Mutational analysis of a nanobody against a YbgC/FadM thioesterase

The target was a YbgC/FadM family acyl-CoA thioesterase from Campylobacterales.

Target sequence: MQIRVYYEDTDTGGIVYHSNYLNFCERARSQAFFDKGLMPYLEDGHFVARKIIADYFKSAKLGDVLEVKTELTQMKAASFTLKQTVYKEDEKLFELEILLAHISFEGAPKKIDKETKELILSLF

Starting nanobody, numbered sequentially along the chain: QLQLVESGGGLVQAGGSMRLSCAASGTLRIAIMGWHRQAPGKQRELVAKIYDDDTIYDDSVKGRFTISRDNTKNTVYLQMNSLKVEDTAVYYCAAVTQYGPLKWYWGQGTQVTVSS

Predicted structure:
């Protein structure tokens, strides 16, 4: 998924503010669902970020065109883990490891059914 | 609500062909339609699915089975060629609707029996 850096994404130093890389990654992983006409939540719950590991290598700046690549690295009974990497051309800028947990709307962990796990595997 | 009705199952000799049909009724738009199967004593598994201009097949049926969709009739088909005894299962139509929580809809299933 390609993303252009706009003024709203930058800080006073003219570079992308560190938290906005997480927003770019969220857009990319949600877009995988939207591209198939799907919503990224279930009838009985939604996905919540439970753990995030972020590595910052180099900065992006206003006007840059970034590529976000997403791969699924682990599928569990009630969660899955993605590795999301942000590039400018061939240069790696940012890497995210994110654990997404299926949580009921009442706040409890909830298993992901087999067919939904298979679908998620096919999106990434 | 969305209802799925399968037809076309039955008994066939190994090496033969069979076509399954699944008609969807209701006003909901559909993002994904597909076929799953459950052999005796096994878990239900994906056979094939279709969404927009893309198709996915389980490796065990690639080259033998073809999924297709008639959007004017809201119907999905599974053409099964070169049938093997191990294809014997109950075949279920499955669908996921567009816009709204991701939810699976299932048909009642149709038996396919492949005899040697």

All structures and effects reported here came from computational prediction of the complex, and none was measured.

The first mutant changed the binder from I to S at position 56 and from W to N at position 104. I56 had only grazed target S122, whereas W104, in CDR3, had packed against target E115 and L119 and hydrogen-bonded to T116. Incorporating both mutations was predicted to reduce affinity sharply, and the starting design remained the parent. No reliable pose emerged. Loss of the large indole was the likelier cause, although neither mutation was tested alone.

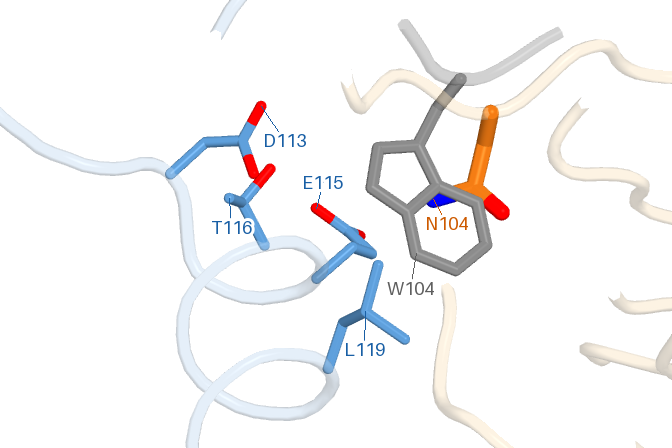
W to N at position 104 beside target E115, T116 and L119, with the old side chain gray, the new one orange and target residues blue. The close-ups each come from a single predicted structure, whose polar contacts are dashed; the text follows the consensus of the predictions, so the two can differ.

The second mutant combined I to L at position 32 with L to I at position 102. I32 had contacted target L38 and L119, while L102 had rested on target F33, L42 and L119 and paired its backbone with Y41. Predicted affinity after these mutations stood above that of the parent, and both were carried forward. L32 retained only L119, while I102 kept its hydrophobic partners and added a backbone hydrogen bond with target E43. Binder Y51 also gained a hydrogen bond to target S122. The β-branched isoleucine may have favored an extended backbone, though its contribution was not isolated.

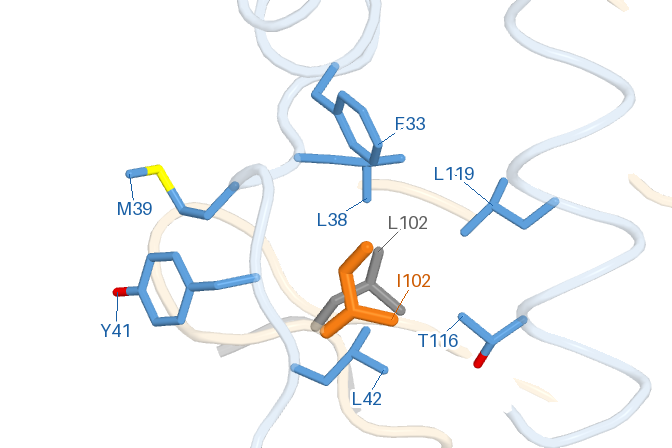
L to I at position 102 among target F33, Y41, L42 and L119.

Next came A to Q at position 31 and Q to E at position 98. A31, in CDR1, had lain against target G37 and L38, and Q98, in CDR3, had brushed G37. Checked in silico, the pair looked like a severe downgrade. Q31 contacted target K36 and L38 and hydrogen-bonded to the K36 backbone, while E98 remained marginal. These contacts did not explain the loss, which may have reflected added bulk or negative charge.

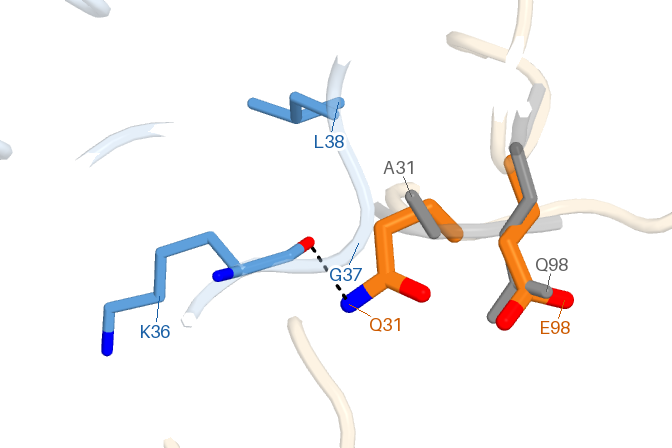
A to Q at position 31 and Q to E at position 98 near target K36, G37 and L38.

The same glutamine, scarcely in contact with target G37, was then mutated alone, from Q to R at position 98. Introducing this mutation increased predicted affinity, and the mutant became the parent. R98 packed against G37, suggesting that its longer side chain reached the target loop more effectively. Its positive charge may also have helped.

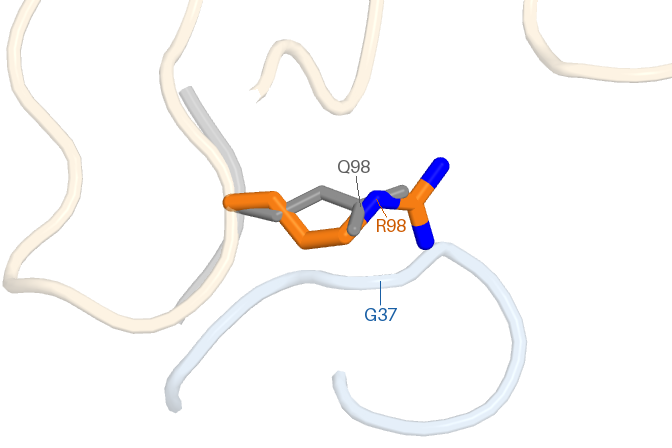
Q to R at position 98 beside target G37.

The fifth mutant carried Y to D at position 99 and I to P at position 102. Y99 had skimmed target G37 and M39, while I102 had engaged the target's hydrophobic patch of F33, L42 and L119 and the backbone of Y41 and E43. Incorporating the pair was predicted to weaken binding greatly. The modelled binder shifted, with D99 making a backbone hydrogen bond to target Q74 and P102 meeting Q74 and T81. Binder W104 lost target T116 and L119. Proline lacks an amide hydrogen and plausibly disrupted the backbone pairing.

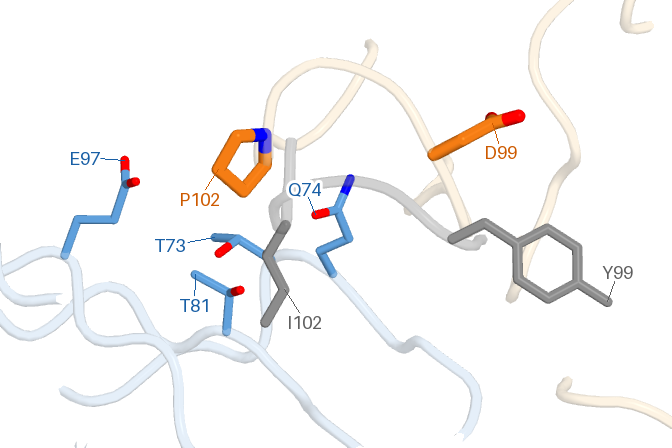
I to P at position 102 and Y to D at position 99 near target Q74 and T81, with the old binder laid onto the new pose.

A to L at position 31 enlarged the small residue adjoining target G37 and L38. Computed affinity afterwards stood below that of the parent. L31 retained only L38, and binder R98 lost target G37, although binder Y51, Y99 and I102 gained contacts. The larger side chain apparently altered how neighboring residues sat on the target loop.

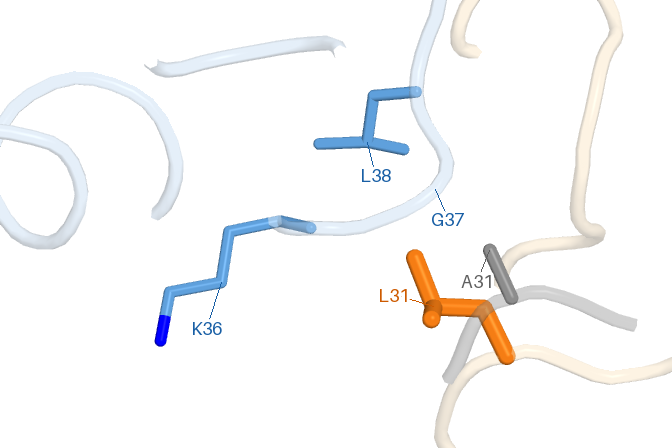
A to L at position 31 beside target K36, G37 and L38.

The seventh mutant paired A to S at position 31 with I to L at position 102, altering residues that had touched target G37 and L38 and the hydrophobic patch, respectively. In silico, it looked like a poorer binder. S31 exchanged its packing for a hydrogen bond to the backbone of target K36, and L102 kept the patch but lost the backbone bond with target E43. Either change could have been responsible.

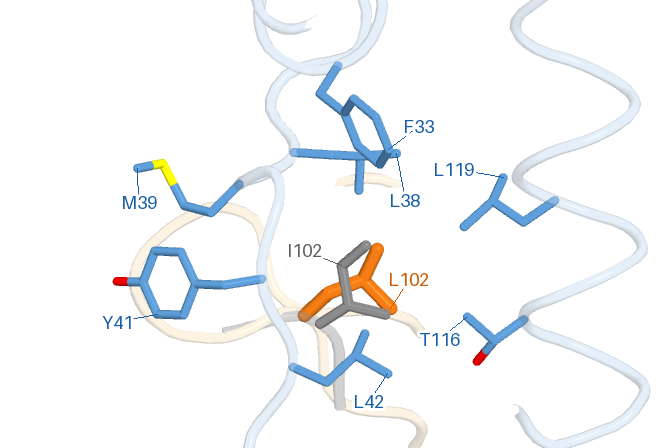
I to L at position 102 among target F33, Y41, L42 and L119.

V to Y at position 96 was then combined with R to L at position 98. V96 had lightly touched target L38, and R98 had rested on G37. Introducing these mutations greatly decreased predicted affinity. The binder could not be placed with confidence, so crowding by tyrosine and loss of the arginine remained only possible explanations.

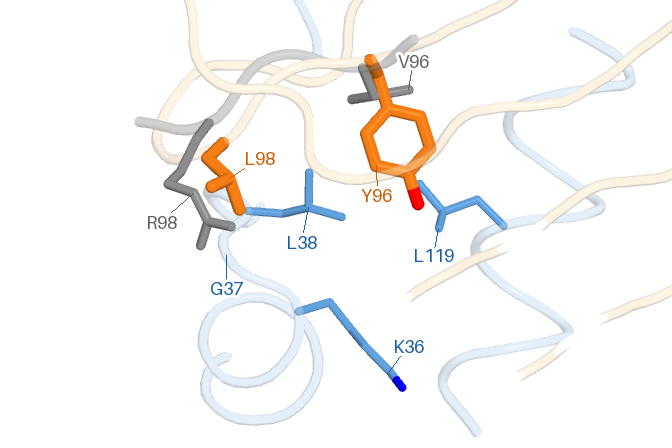
V to Y at position 96 and R to L at position 98 near target G37, L38 and L119.

The ninth mutant carried Y to N at position 51 and Y to W at position 99. Y51, in CDR2, had contacted target K36 and L119, whereas Y99 had hardly reached G37 and M39. Incorporating both was predicted to boost affinity, and this mutant became the parent. N51 packed against target K36 and hydrogen-bonded to its backbone. W99 spread across target F34, G37, L38 and M39 and formed a backbone hydrogen bond with G37. Binder A31 lost target G37, and binder P101 lost target L42. The broad indole probably covered the loop better than tyrosine, but the two mutations could not be credited separately.

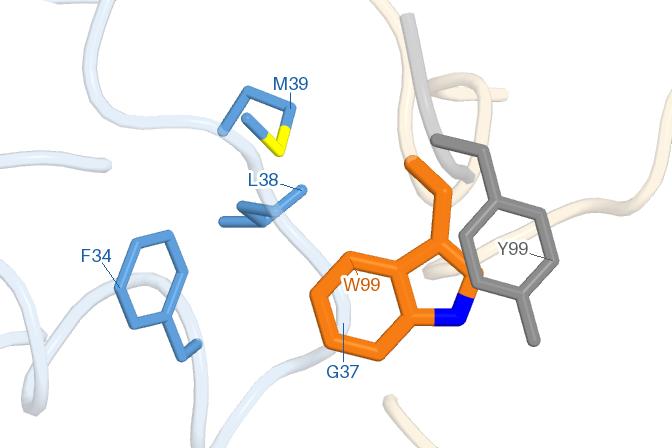
Y to W at position 99 beside target F34, G37, L38 and M39.

I to L at position 56 altered a CDR2 residue that had grazed target S122. Predicted affinity stood about level with that of the parent, which was retained. L56 made no persistent target contact, consistent with a peripheral position that tolerated a conservative exchange.

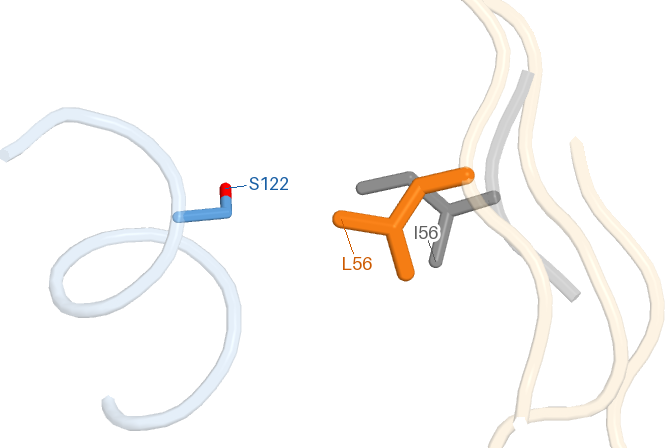
I to L at position 56 near target S122.

The eleventh mutant combined W to R at position 99 with I to L at position 102. W99 had covered target F34 and G37 through M39, and I102 had occupied the hydrophobic patch, now including L38. Assessed computationally, the combination looked like a downgrade. R99 found no stable partner, and L102 again lacked the backbone bond with target E43. New packing by binder A31, V96 and P101 apparently failed to compensate.

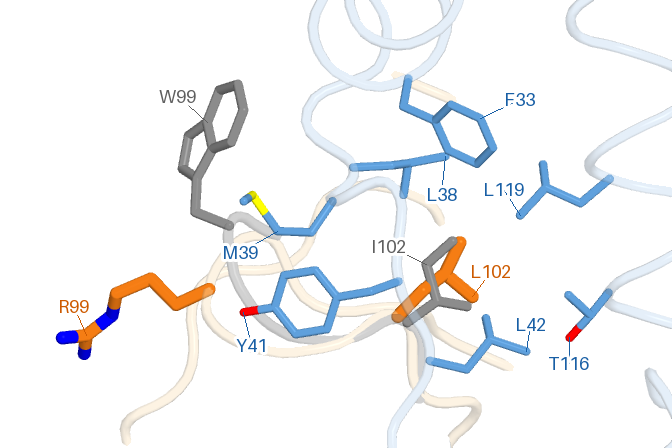
I to L at position 102 and W to R at position 99 near target F33, L38, M39 and L42.

P to L at position 101 replaced a CDR3 residue lying against target Y41 and E43. Introducing leucine decreased predicted affinity steeply. L101 touched the same residues, so the contacts offered no explanation. The proline ring may have held the loop in a shape suited to backbone pairing at position 102.

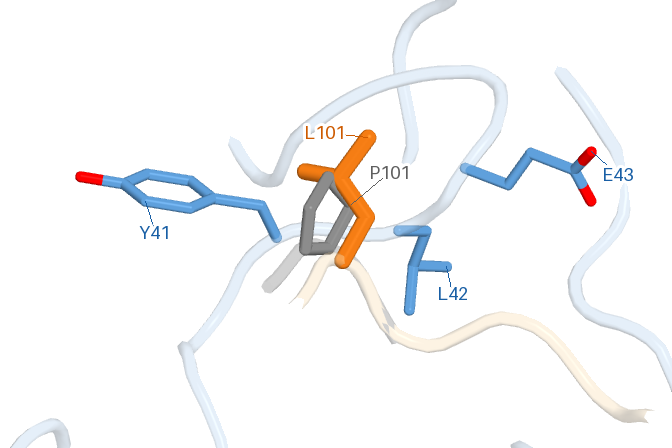
P to L at position 101 beside target Y41, L42 and E43.

The next mutant carried D to Y at position 54 and R to Q at position 98. D54 had formed a salt bridge with target K36, and R98 had contacted G37. Incorporating these mutations was predicted to reduce affinity. Y54 packed against K36, binder D53 took over the salt bridge, and binder N51 lost its hold on that lysine. Q98 scarcely reached G37. Since glutamine had already fared worse than arginine there, the cost of the tyrosine was uncertain.

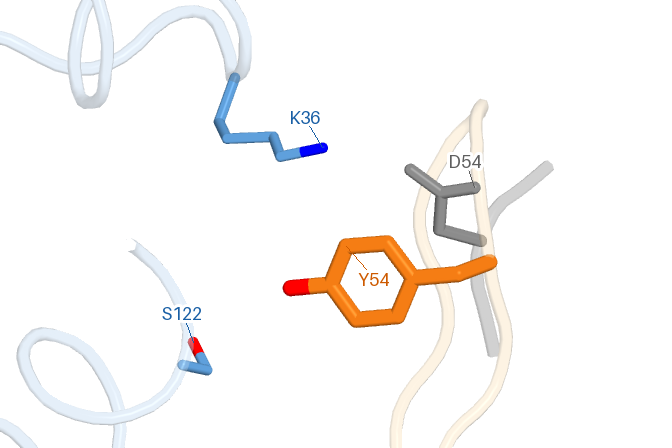
D to Y at position 54 near target K36 and S122.

R to Y at position 98 was then paired with I to N at position 102, replacing the residues on target G37 and the hydrophobic patch. Predicted affinity stood far below that of the parent. No dependable pose was obtained. Burying a polar amide among target F33, L38, L42 and L119 would probably be costly, although the tyrosine may also have contributed.

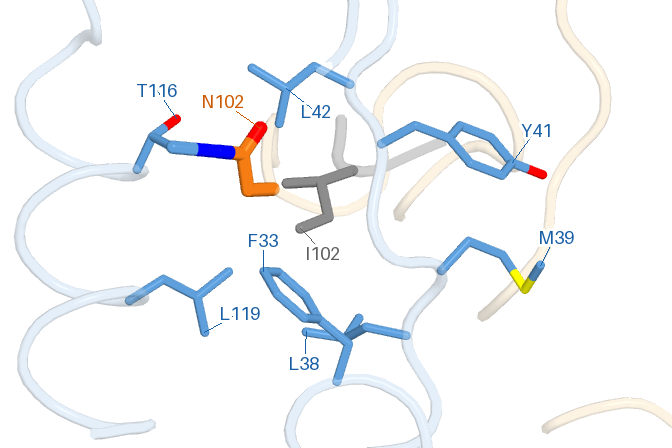
I to N at position 102 among target F33, L38, L42 and L119.

K to H at position 49 changed a CDR2 residue in glancing contact with target E118, L119 and S122. Checked in silico, it appeared to make little difference, and the parent was kept. H49 had no consistent target contact, suggesting that the lysine had contributed little in this parent.

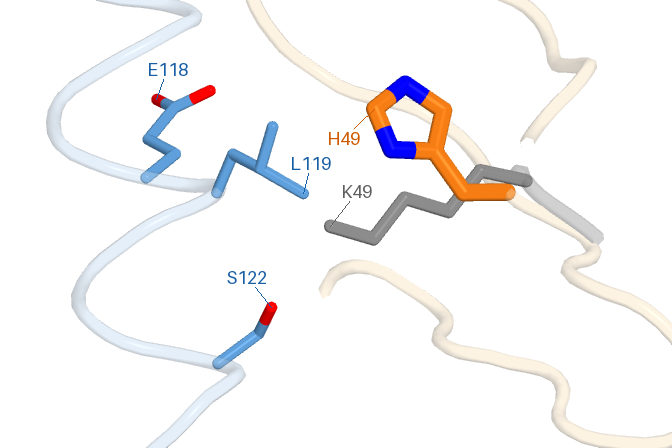
K to H at position 49 near target E118, L119 and S122.

R to D at position 98 reversed the charge of the residue resting on target G37. Introducing aspartate greatly decreased predicted affinity. D98 only brushed G37, and binder A31 and W99 both lost target L38. A short acidic side chain thus seemed to unsettle the neighboring packing, in keeping with the earlier mutant that contained glutamate here.

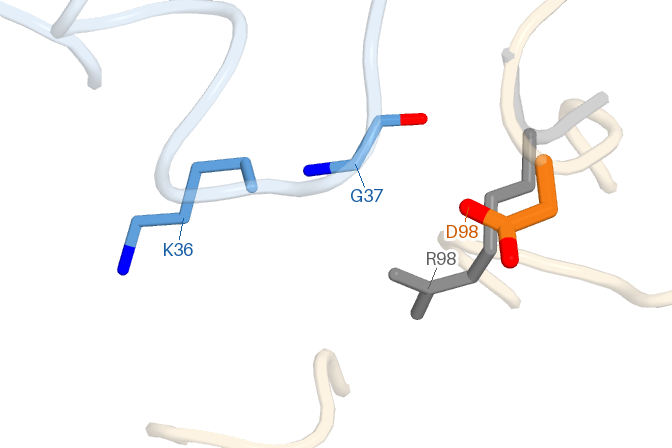
R to D at position 98 beside target K36 and G37.

The seventeenth mutant restored two starting residues, through R to Q at position 98 and W to Y at position 99. Both outgoing residues had contacted target G37, and W99 had also covered F34, L38 and M39. Incorporating the reversions was predicted to lower affinity. Q98 still packed against G37, but Y99 made no lasting contact, supporting the inference that this surface suited the larger ring.

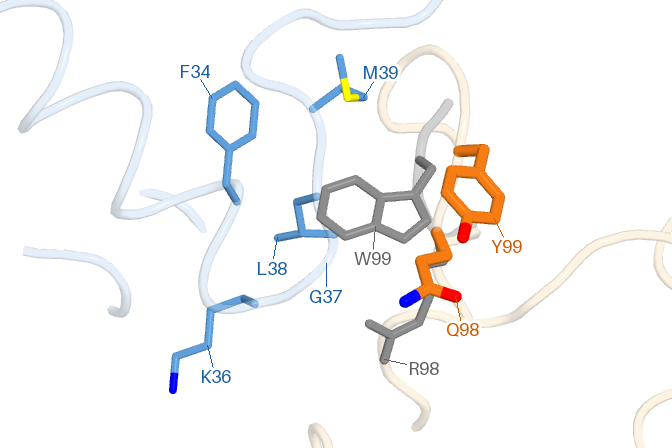
W to Y at position 99 and R to Q at position 98 near target F34, G37, L38 and M39.

Another mutant joined R to Y at position 98 with I to L at position 102, again changing the partners of target G37 and the hydrophobic patch. Computed affinity stood far below that of the parent. Both new residues preserved the old contacts, this time including the backbone bond with target E43. However, binder A31 lost target L38 and binder N51 lost target K36, which gained a salt bridge with binder D53. Other reversions to L102 had cost less, tentatively implicating the tyrosine.

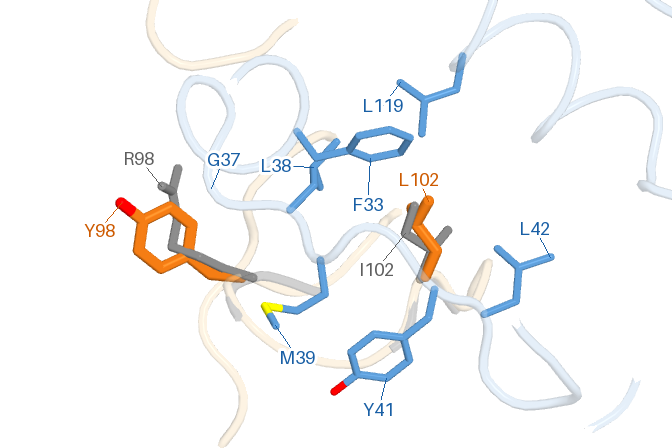
I to L at position 102 and R to Y at position 98 near target F33, G37, L42 and L119.

The nineteenth mutant carried A to E at position 31 and P to Y at position 101. A31 had touched target L38, and P101 had lain against Y41 and E43. In silico, this looked like a much poorer binder. It yielded no trustworthy pose, and either mutation could have been responsible, since leucine alone had been unfavorable at each position.

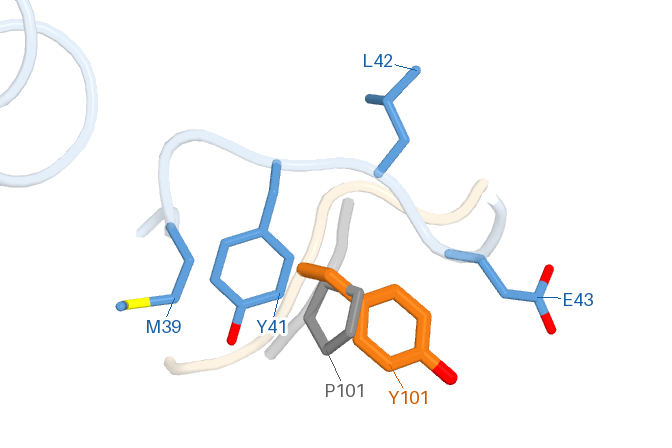
P to Y at position 101 near target M39, Y41, L42 and E43.

The best design overall was the ninth mutant, which had a confidently modelled interface and was predicted to bind far better than the starting nanobody. It had accumulated I to L at position 32, Y to N at position 51, Q to R at position 98, Y to W at position 99 and L to I at position 102.

Final sequence: QLQLVESGGGLVQAGGSMRLSCAASGTLRIALMGWHRQAPGKQRELVAKINDDDTIYDDSVKGRFTISRDNTKNTVYLQMNSLKVEDTAVYYCAAVTRWGPIKWYWGQGTQVTVSS

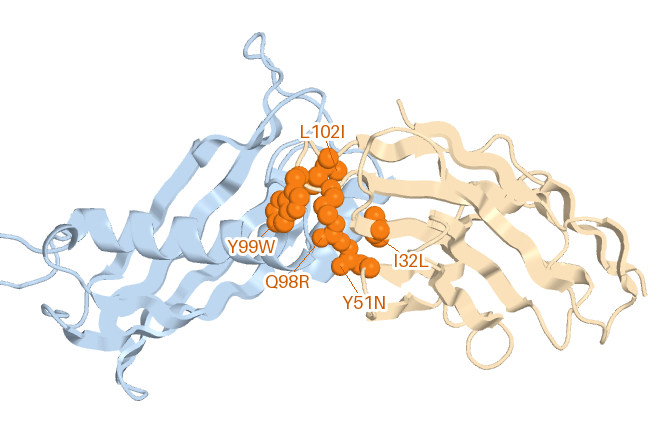
The final complex, with the target pale blue, the binder pale orange and side chains that differ from the start shown as orange spheres.

Taken together, the predictions favored an interface carried by CDR3. At binder position 102 they favored an aliphatic residue, apparently best as isoleucine, packed on target F33, L38, L42 and L119 and paired through its backbone with Y41 and E43. Around it they favored a long, basic R98 at target G37, a broad aromatic W99 over target F34 and G37 through M39, and a rigid P101 against target Y41 and E43. The best model also kept binder W104 and W106 on the helix bearing target E115, a backbone hydrogen bond between binder R44 and target K114, and salt bridges from binder K103 and D54 to target E43 and K36, respectively. A small A31 beside target L38 and a polar N51 at target K36 completed the site.

Binder positions 49 and 56 tolerated the exchanges tried without predicted gain. The predictions argued against enlarging A31, replacing P101 or placing an acid at position 98. On the less direct evidence of double mutants, they also disfavored tyrosine or leucine at 98, proline or asparagine at 102, and removal of the tryptophan at either 99 or 104.